The target is Cas2 from Spirochaetaceae, a CRISPR-associated endoribonuclease. The site is a set of beta strands and neighboring loops, mixing hydrophobic and charged side chains, and the binder is a nanobody.

Target sequence: MFVAVTFDLSEIEKKRGIESLLREYGFEKRHEGLWETVKLKERYLARLKRDIDRLTDSYDNVRLYQYPIDGVLVVTGLQNKRWRRIVVRP

Starting nanobody: QVQLQESGGGLVQAGGSLRLSCAASGRTSNSLIMGWFRQAPGKEREFVAAVTGSGGSTYYADSVKGRFTISRDNAKNTVFLQMNSLKPEDTAVYYCAGLFFGRSGGFFELKEYWGKGTQVTVSS

In silico complex, binder last:
């Protein structure tokens, strides 16, 4: 599936950890704080979210964008150490 | 703001071909992925095909593999769907959609945009 990740990290040293993790999951950097992949299997999504959470703190923000899944864009955001699903429909 | 506009729909006999186009206007260089969905009367909207902006990876629904080809002209921010060997079951409104990125403060935001749709009718 296609997955994009955006992140805004409070501390620069966390950036290396997050980028290494994303690279391990097969993501490629599109821009600073914007990574994407075409290779992520859906079964790995829960593990990726847990791994991201372990590398972040309450001041960090991360969003996952999944496209296309069931004809809709699925947005999941990590804020204040909690993942929330955000379904955006035009 | 991004606007997507489909063209190329119409009436065609079974076994025929059509080529759909989707032109993006506005902030168009920021596309991550664009594709096609369709909705037949009384059915849920379903995925048809998509192509990524970087690398040009393609995805197809099983029902159209081998018959439809998606392609992209990055210079014109236009995506094409070549539909061959059309069947009456392909009759639907075809929608172009895409995921585009932009900066909001210190954070990238991704937004989904949809076209208005173009009718494809395949007669037996």
């Amino acid at each position: 599936m296609f997955v994009a990740v955006t992140f805004d990290l409070s501390e620069i040293e966390k950036k290396r950890g997050i980028e290494s993790l994303l690279r391990e999951y097969g993501f490629e950097k599109r821009h600073e704080g914007l990574w994407e992949t075409v290779k992520l299997k859906e079964r790995y999504l829960a593990r990726l979210k847990r791994d991201i959470d372990r590398l972040t703190d309450s001041y960090d923000n991360v969003r996952l964008y999944q496209y296309p899944i069931d004809g809709v864009l699925v947005v999941t955001g990590l804020q204040n150490k909690r993942w929330r699903r955000i379904v955006v429909r035009p | 703001q991004v606007q997507l506009q489909e063209s190329g729909g119409g009436l065609v006999q079974a076994g025929g071909s059509l080529r759909l186009s989707c032109a993006a206007s506005g902030r168009t260089s920021n596309s991550l992925i664009m594709g096609w969905f369709r909705q037949a009367p009384g059915k849920e909207r379903e995925f048809v095909a998509a192509v990524t902006g970087s690398g040009g990876s393609t995805y197809y629904a099983d029902s159209v593999k081998g018959r439809f080809t998606i392609s992209r002209d990055n210079a014109k921010n236009t995506v094409f769907l070549q539909m061959n060997s059309l069947k009456p079951e392909d009759t639907a409104v075809y929608y172009c959609a895409g995921l585009f990125f932009g900066r909001s403060g210190g954070f990238f935001e991704l937004k989904e945009y949809w076209g208005k749709g173009t009718q494809v009718t395949v007669s037996s």

All structures here are computed, and each effect comes from a model's rating of the predicted interface rather than from measurement. Numbering runs sequentially along each chain. Every variant makes its substitutions in the baseline, the best nanobody so far.

What do p.Ser57Ala in CDR2 and p.Phe101Leu in CDR3 do? Together they are expected to enhance affinity, and both enter the baseline. Ala57 rests against Cas2 Val38, which serine only grazes, while Leu101 keeps phenylalanine's contacts with target His31 and Leu34. A methyl group plausibly suits valine better than a hydroxyl does, though either substitution could be responsible.

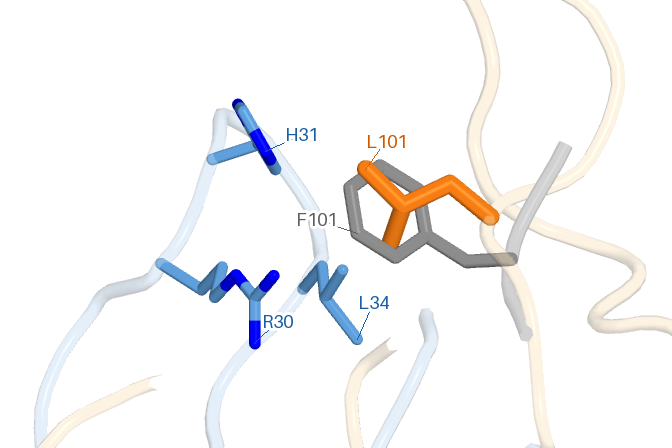
The p.Phe101Leu substitution, old side chain in gray and new in orange, with Cas2 Arg30, His31 and Leu34 in blue. The close-ups each come from a single predicted structure, whose polar contacts are dashed; the text goes by what most predictions agree on, which may be fewer bonds.

How do p.Leu32Ile in CDR1 and p.Phe108Tyr in CDR3 fare? The modelled interface deteriorates. Ile32 retains Cas2 Phe2 and Arg30 but loses Leu34. Tyr108 keeps the backbone hydrogen bond to target Thr6, while its ring moves from that residue to His31 and Glu32. Looser packing over the strands may be the cost.

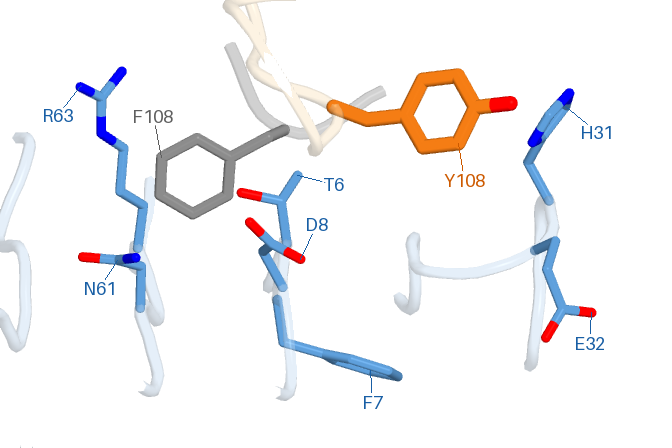
The p.Phe108Tyr substitution with Cas2 Thr6, His31 and Glu32.

What about p.Ser54Gly with p.Tyr59Arg, both in CDR2? This pair is predicted to be very harmful, leaving no reliable binding arrangement. In the baseline, Tyr59 lies against Cas2 Met1 and Phe2, while Ser54 makes little contact. Arginine may suit those nonpolar side chains poorly, and glycine may loosen the loop.

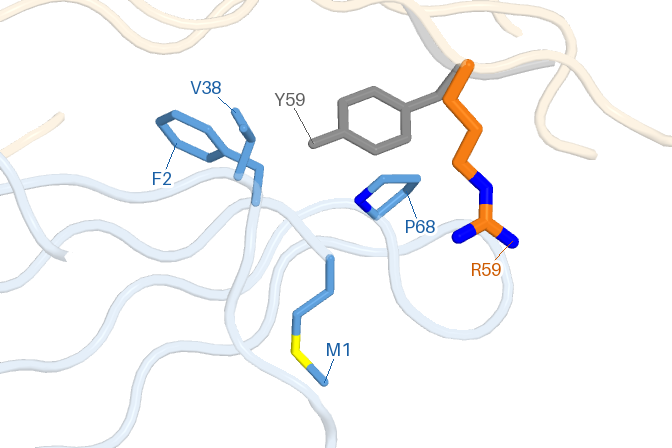
The p.Tyr59Arg substitution, overlaid on the baseline pose, with Cas2 Met1, Phe2 and Val38.

How does p.Leu32Phe combine with p.Glu112Leu in CDR3? The variant is expected to reduce affinity. Phe32 stays on Cas2 Phe2 but trades Arg30 and Leu34 for Val3, Ala4 and Glu36. Leu112 gives up glutamate's salt bridge to target Arg89 and its contact with Leu73, apparently gaining nothing in return.

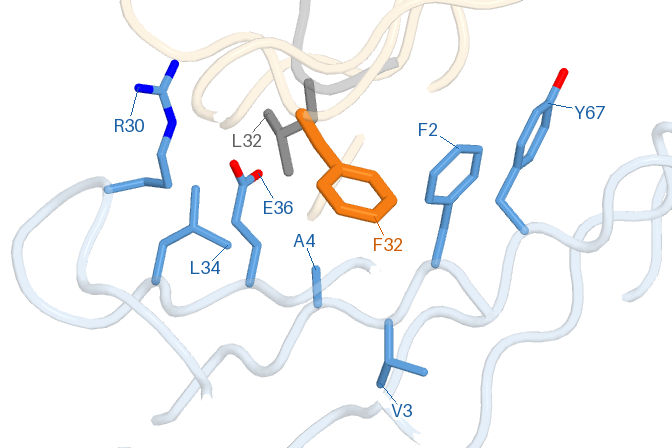
The p.Leu32Phe substitution among Cas2 Phe2, Ala4, Leu34 and Glu36.

What happens when p.Leu32Ile accompanies p.Leu110Pro in CDR3? The modelled interface deteriorates sharply, and the nanobody cannot be placed with confidence. Leu110 normally covers Cas2 Thr6, Leu34 and Tyr65, and its backbone hydrogen-bonds to Tyr65. Proline lacks an amide hydrogen and restricts the backbone, so it could disrupt both roles.

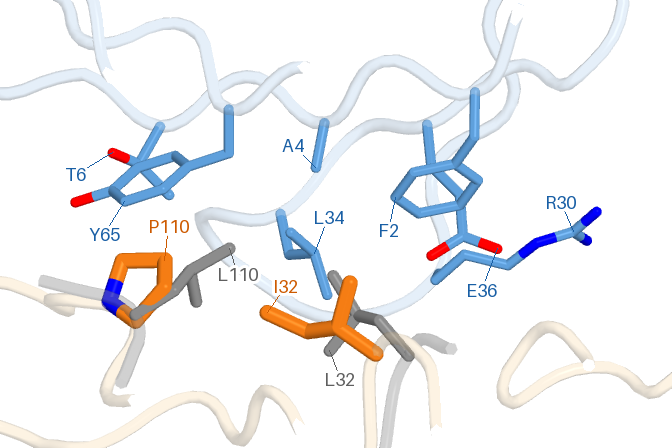
The p.Leu32Ile and p.Leu110Pro substitutions with Cas2 Phe2, Leu34 and Tyr65.

And p.Asn30Trp in CDR1 with p.Thr52Met in CDR2? Predicted affinity falls steeply, with no dependable pose to inspect. Baseline Asn30 only brushes Cas2 Arg30, while Thr52 sits against target Phe2. Both replacements are larger, so crowding is a possible cause.

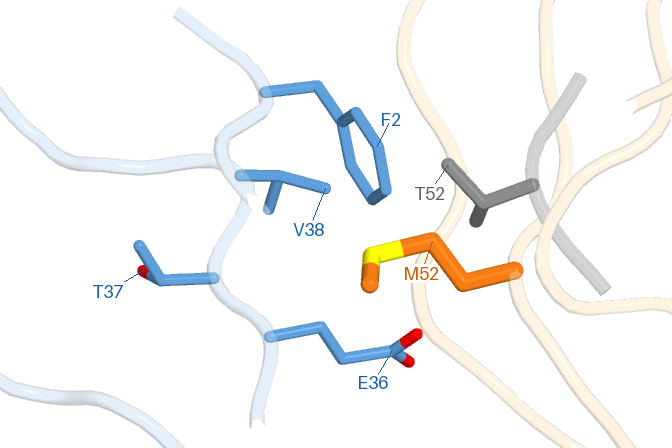
The p.Thr52Met substitution near Cas2 Phe2, Glu36 and Val38.

What follows from p.Gly56Ser in CDR2 and p.Leu101Pro? The modelled interface improves, and both are carried forward. Ser56 lightly touches Cas2 Val38 and framework Phe47 gains target Gly71, yet Pro101 gives up leucine's packing on target His31 and Leu34. These contacts hardly explain the gain; stiffer loops might.

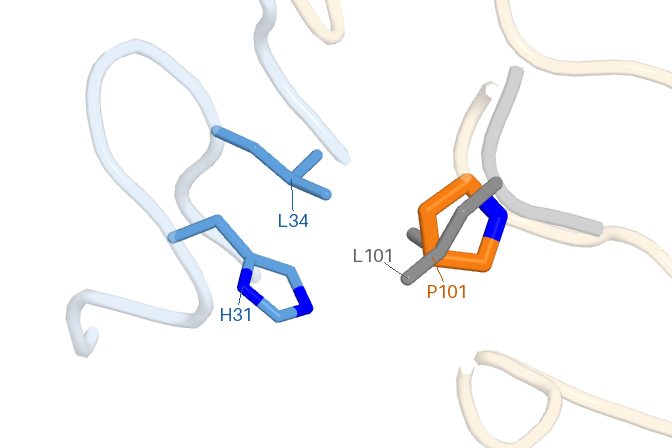
The p.Leu101Pro substitution beside Cas2 His31 and Leu34.

How does p.Met34Thr in CDR1 fare with p.Phe108Tyr? The pair is predicted to be harmless but no better, so the baseline stays. Nanobody position 34 has no lasting target contact either way. Tyr108 moves onto Cas2 His31 and Leu34, while the binder's Phe107 leaves them for target Thr6, Phe7 and Asp8. The rings roughly exchange places, perhaps an even trade.

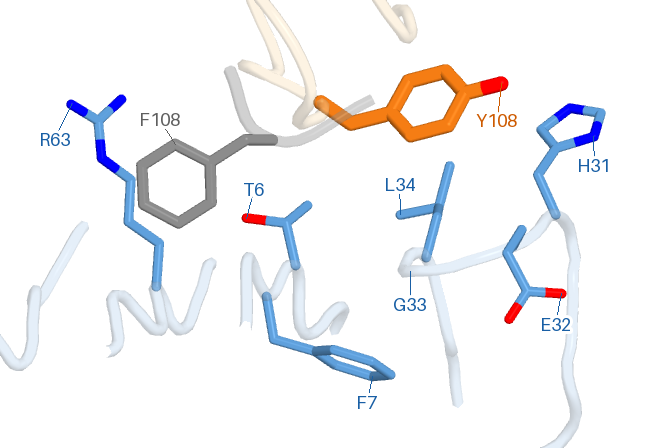
The p.Phe108Tyr substitution with Cas2 Thr6, His31 and Leu34.

What do p.Leu32Trp and p.Leu110Met bring? They are expected to reduce affinity greatly, and no trustworthy complex emerges. Both original leucines touch Cas2 Leu34. A bulky indole and a more flexible methionine may fit that shared surface badly, though their effects cannot be separated.

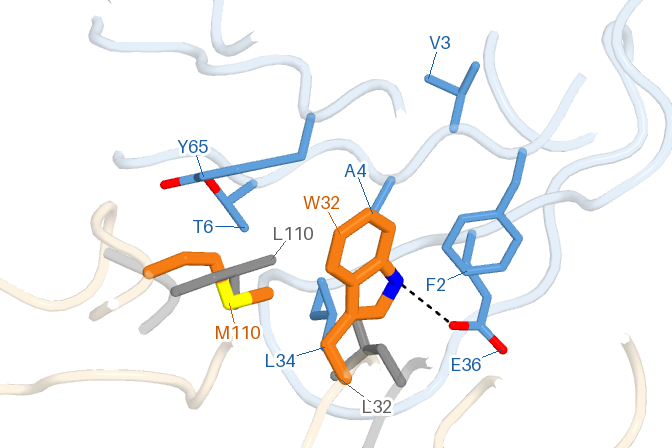
The p.Leu32Trp and p.Leu110Met substitutions around Cas2 Phe2, Leu34 and Tyr65.

What if CDR3 takes p.Phe107Gln and p.Glu109Phe? The change is predicted to be harmful. Gln107 contacts Cas2 Phe7 and Asp8 instead of His31 and Leu34. Phe109 only skims target Arg63 and Tyr65, whereas glutamate forms a salt bridge with Arg63. Losing that charge pairing probably contributes.

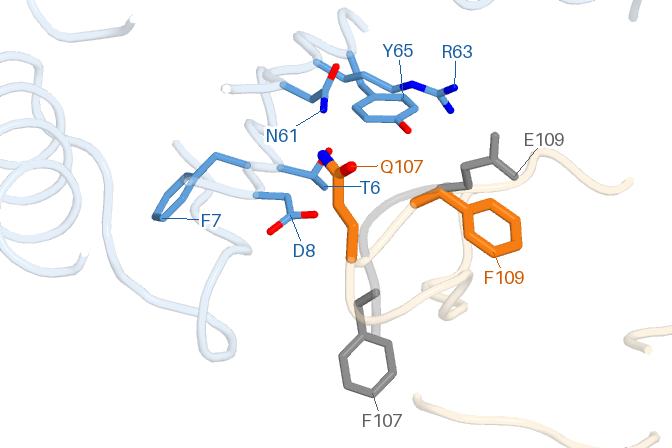
The p.Phe107Gln and p.Glu109Phe substitutions, with the old binder overlaid on the new pose, near Cas2 Asp8, Arg63 and Tyr65.

Where do p.Asn30Arg and p.Leu110Ile lead? The modelled interface deteriorates markedly. Ile110 touches the same residues as leucine but loses the backbone hydrogen bond to Cas2 Tyr65. Nanobody position 30 keeps its backbone bond to target Arg30, while neighboring Ser31 loses its own. Isoleucine's branching near the backbone, or repulsion between the arginines, could be responsible.

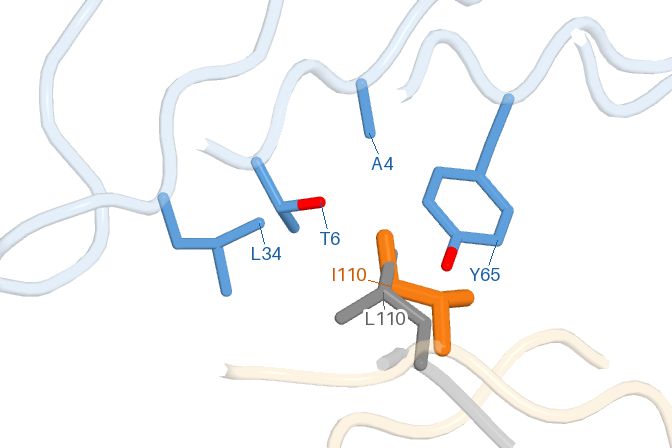
The p.Leu110Ile substitution against Cas2 Thr6, Leu34 and Tyr65.

How about p.Tyr59Pro with p.Phe107Leu? Affinity is expected to drop. Leu107 preserves the contacts with Cas2 His31 and Leu34, but Pro59 no longer reaches target Phe2, and framework Phe47 loses target Gly71. The missing tyrosine ring is a plausible cause.

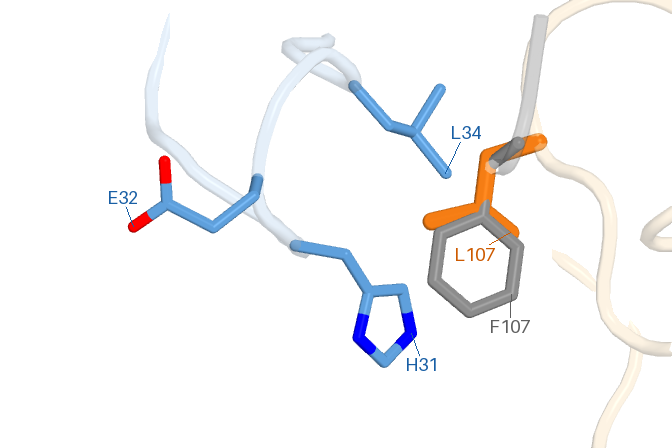
The p.Phe107Leu substitution beside Cas2 His31, Glu32 and Leu34.

What comes of p.Ala50Asp in CDR2 and p.Phe108Gln? They are predicted to be severely harmful, leaving the nanobody's position uncertain. Baseline Phe108 spreads across Cas2 Thr6 to Asp8 and Asn61 to Arg63, packing that polar glutamine may not replace. Asp50 could also bury a charge near target Tyr67, which alanine just reaches.

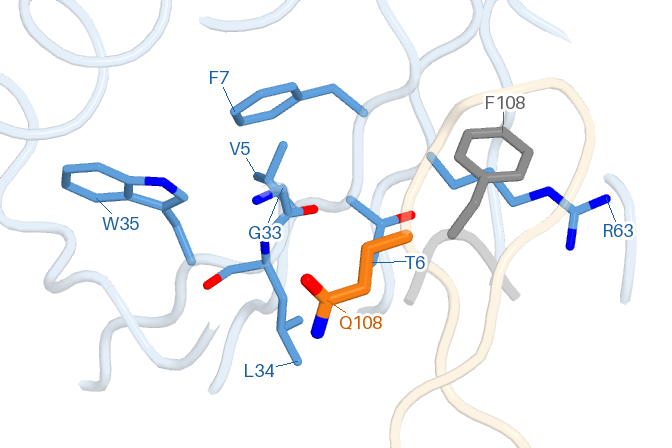
The p.Phe108Gln substitution, overlaid on the baseline pose, with Cas2 Thr6, Phe7 and Arg63.

How does CDR1 respond to p.Leu32Tyr and p.Ile33Tyr? The modelled interface deteriorates drastically, with no convincing placement. Both original side chains meet Cas2 Phe2, and Ile33 also touches target Tyr67. Two phenol rings may be too large or too polar for that space.

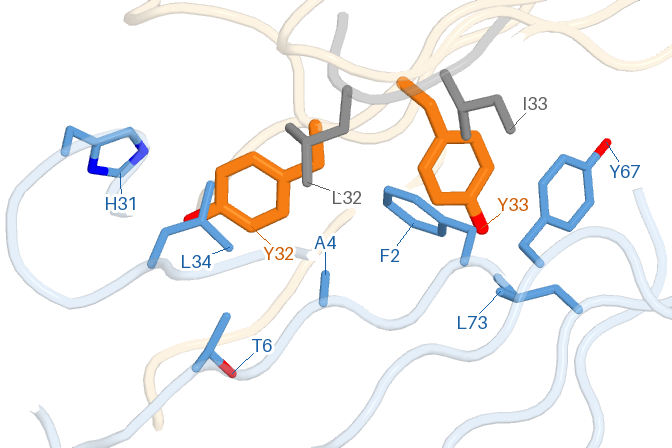
The p.Leu32Tyr and p.Ile33Tyr substitutions with Cas2 Phe2, Leu34 and Tyr67.

What about p.Phe107Met alongside p.Phe108Tyr? This variant is predicted to be helpful and becomes the baseline. Met107 takes over Cas2 Thr6 to Asp8 and Asn61 to Arg63. Tyr108 covers target Thr6, His31 and Leu34, keeping the backbone bond to Thr6. A similar exchange gives no gain in the variant with Phe107 and Thr34, so flexible methionine may fit these strands better when tyrosine is next door.

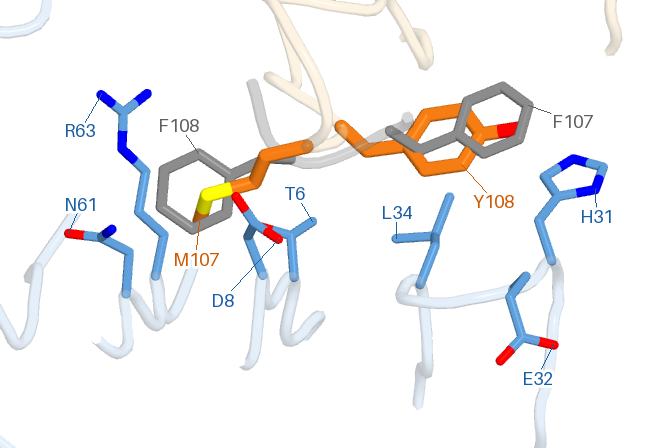
The p.Phe107Met and p.Phe108Tyr substitutions across Cas2 Thr6, His31, Leu34 and Arg63.

What do p.Gly98Trp and p.Met107Trp do in CDR3? They are expected to reduce affinity. Trp107 keeps most of methionine's partners but loses Cas2 Val62. Trp98 loses glycine's faint contact with target Tyr67, and neighboring Leu99 comes off target Leu73. The added bulk seems to disturb packing without extending it.

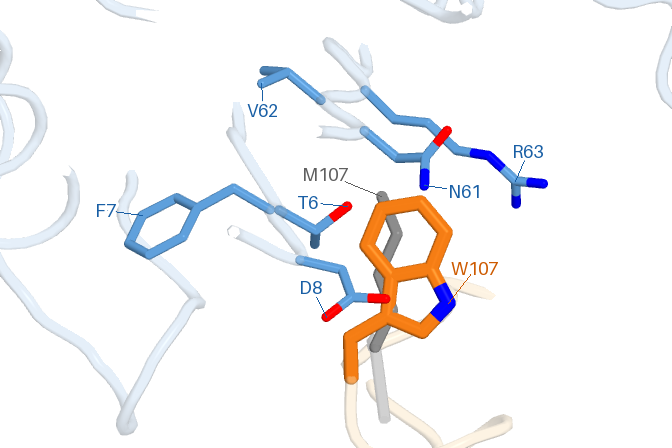
The p.Met107Trp substitution with Cas2 Thr6, Asp8, Val62 and Arg63.

And p.Ser31Asp in CDR1 with p.Gly106Tyr in CDR3? The predicted effect is harmful. Asp31 retains the backbone bond to Cas2 Arg30, and Tyr106, like glycine, scarcely meets target Asp8. The binder's Tyr59 even gains a hydrogen bond to the backbone of target Val38, so the contacts leave this result unexplained.

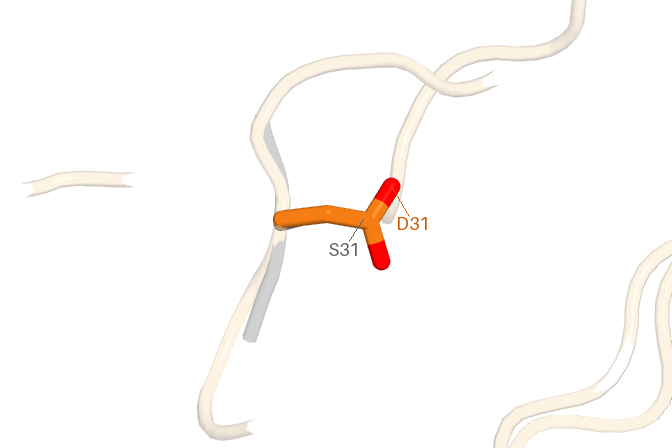
The p.Ser31Asp substitution, with no Cas2 residue near enough to draw.

How do p.Leu32Phe and p.Pro101Ile work together? The modelled interface deteriorates greatly. Phe32 adds Cas2 Ala4 and Glu36, and Ile101 meets target Leu34 more fully than proline does. However, the binder's Leu110 loses target Thr6 and Leu34, and its Asn30 loses a backbone bond to target Arg30. The new contacts may displace more valuable ones.

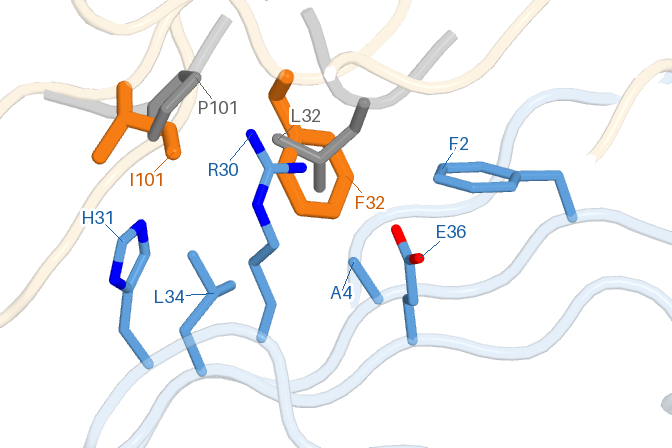
The p.Leu32Phe and p.Pro101Ile substitutions near Cas2 Phe2, Arg30 and Leu34.

The best design overall carries p.Gly56Ser, p.Ser57Ala, p.Phe101Pro, p.Phe107Met and p.Phe108Tyr. Its modelled interface is far better than the starting one and is predicted with moderate confidence.

Its sequence: QVQLQESGGGLVQAGGSLRLSCAASGRTSNSLIMGWFRQAPGKEREFVAAVTGSGSATYYADSVKGRFTISRDNAKNTVFLQMNSLKPEDTAVYYCAGLFPGRSGGMYELKEYWGKGTQVTVSS

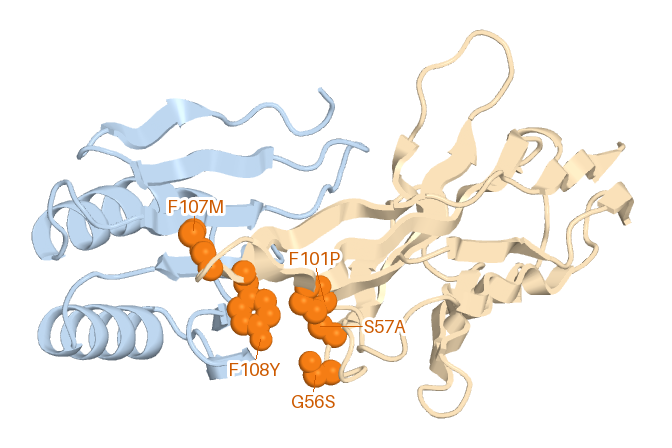
The whole complex, Cas2 in pale blue and the nanobody in pale orange, with substituted side chains as orange spheres.

For this target, the predictions favor a CDR3 that lies closely across the strands. Flexible Met107 spans the Cas2 segments around Phe7 and Val62, aromatic Tyr108 covers target His31 and Leu34, and acidic Glu109 pairs with target Arg63. Leu110 supplies hydrophobic packing and a backbone bond to target Tyr65. Around Cas2 Phe2, the models favor the nanobody's modestly sized Leu32, Ile33 and Thr52, with small Ala57 against target Val38.

The predictions argue against adding bulky rings around Cas2 Phe2, removing the binder's Tyr59, or making its Glu109 or Glu112 hydrophobic. Every variant that replaces nanobody Leu32 or Leu110 fares worse, even with isoleucine. Because the substitutions come in pairs, these preferences remain inferences about individual positions.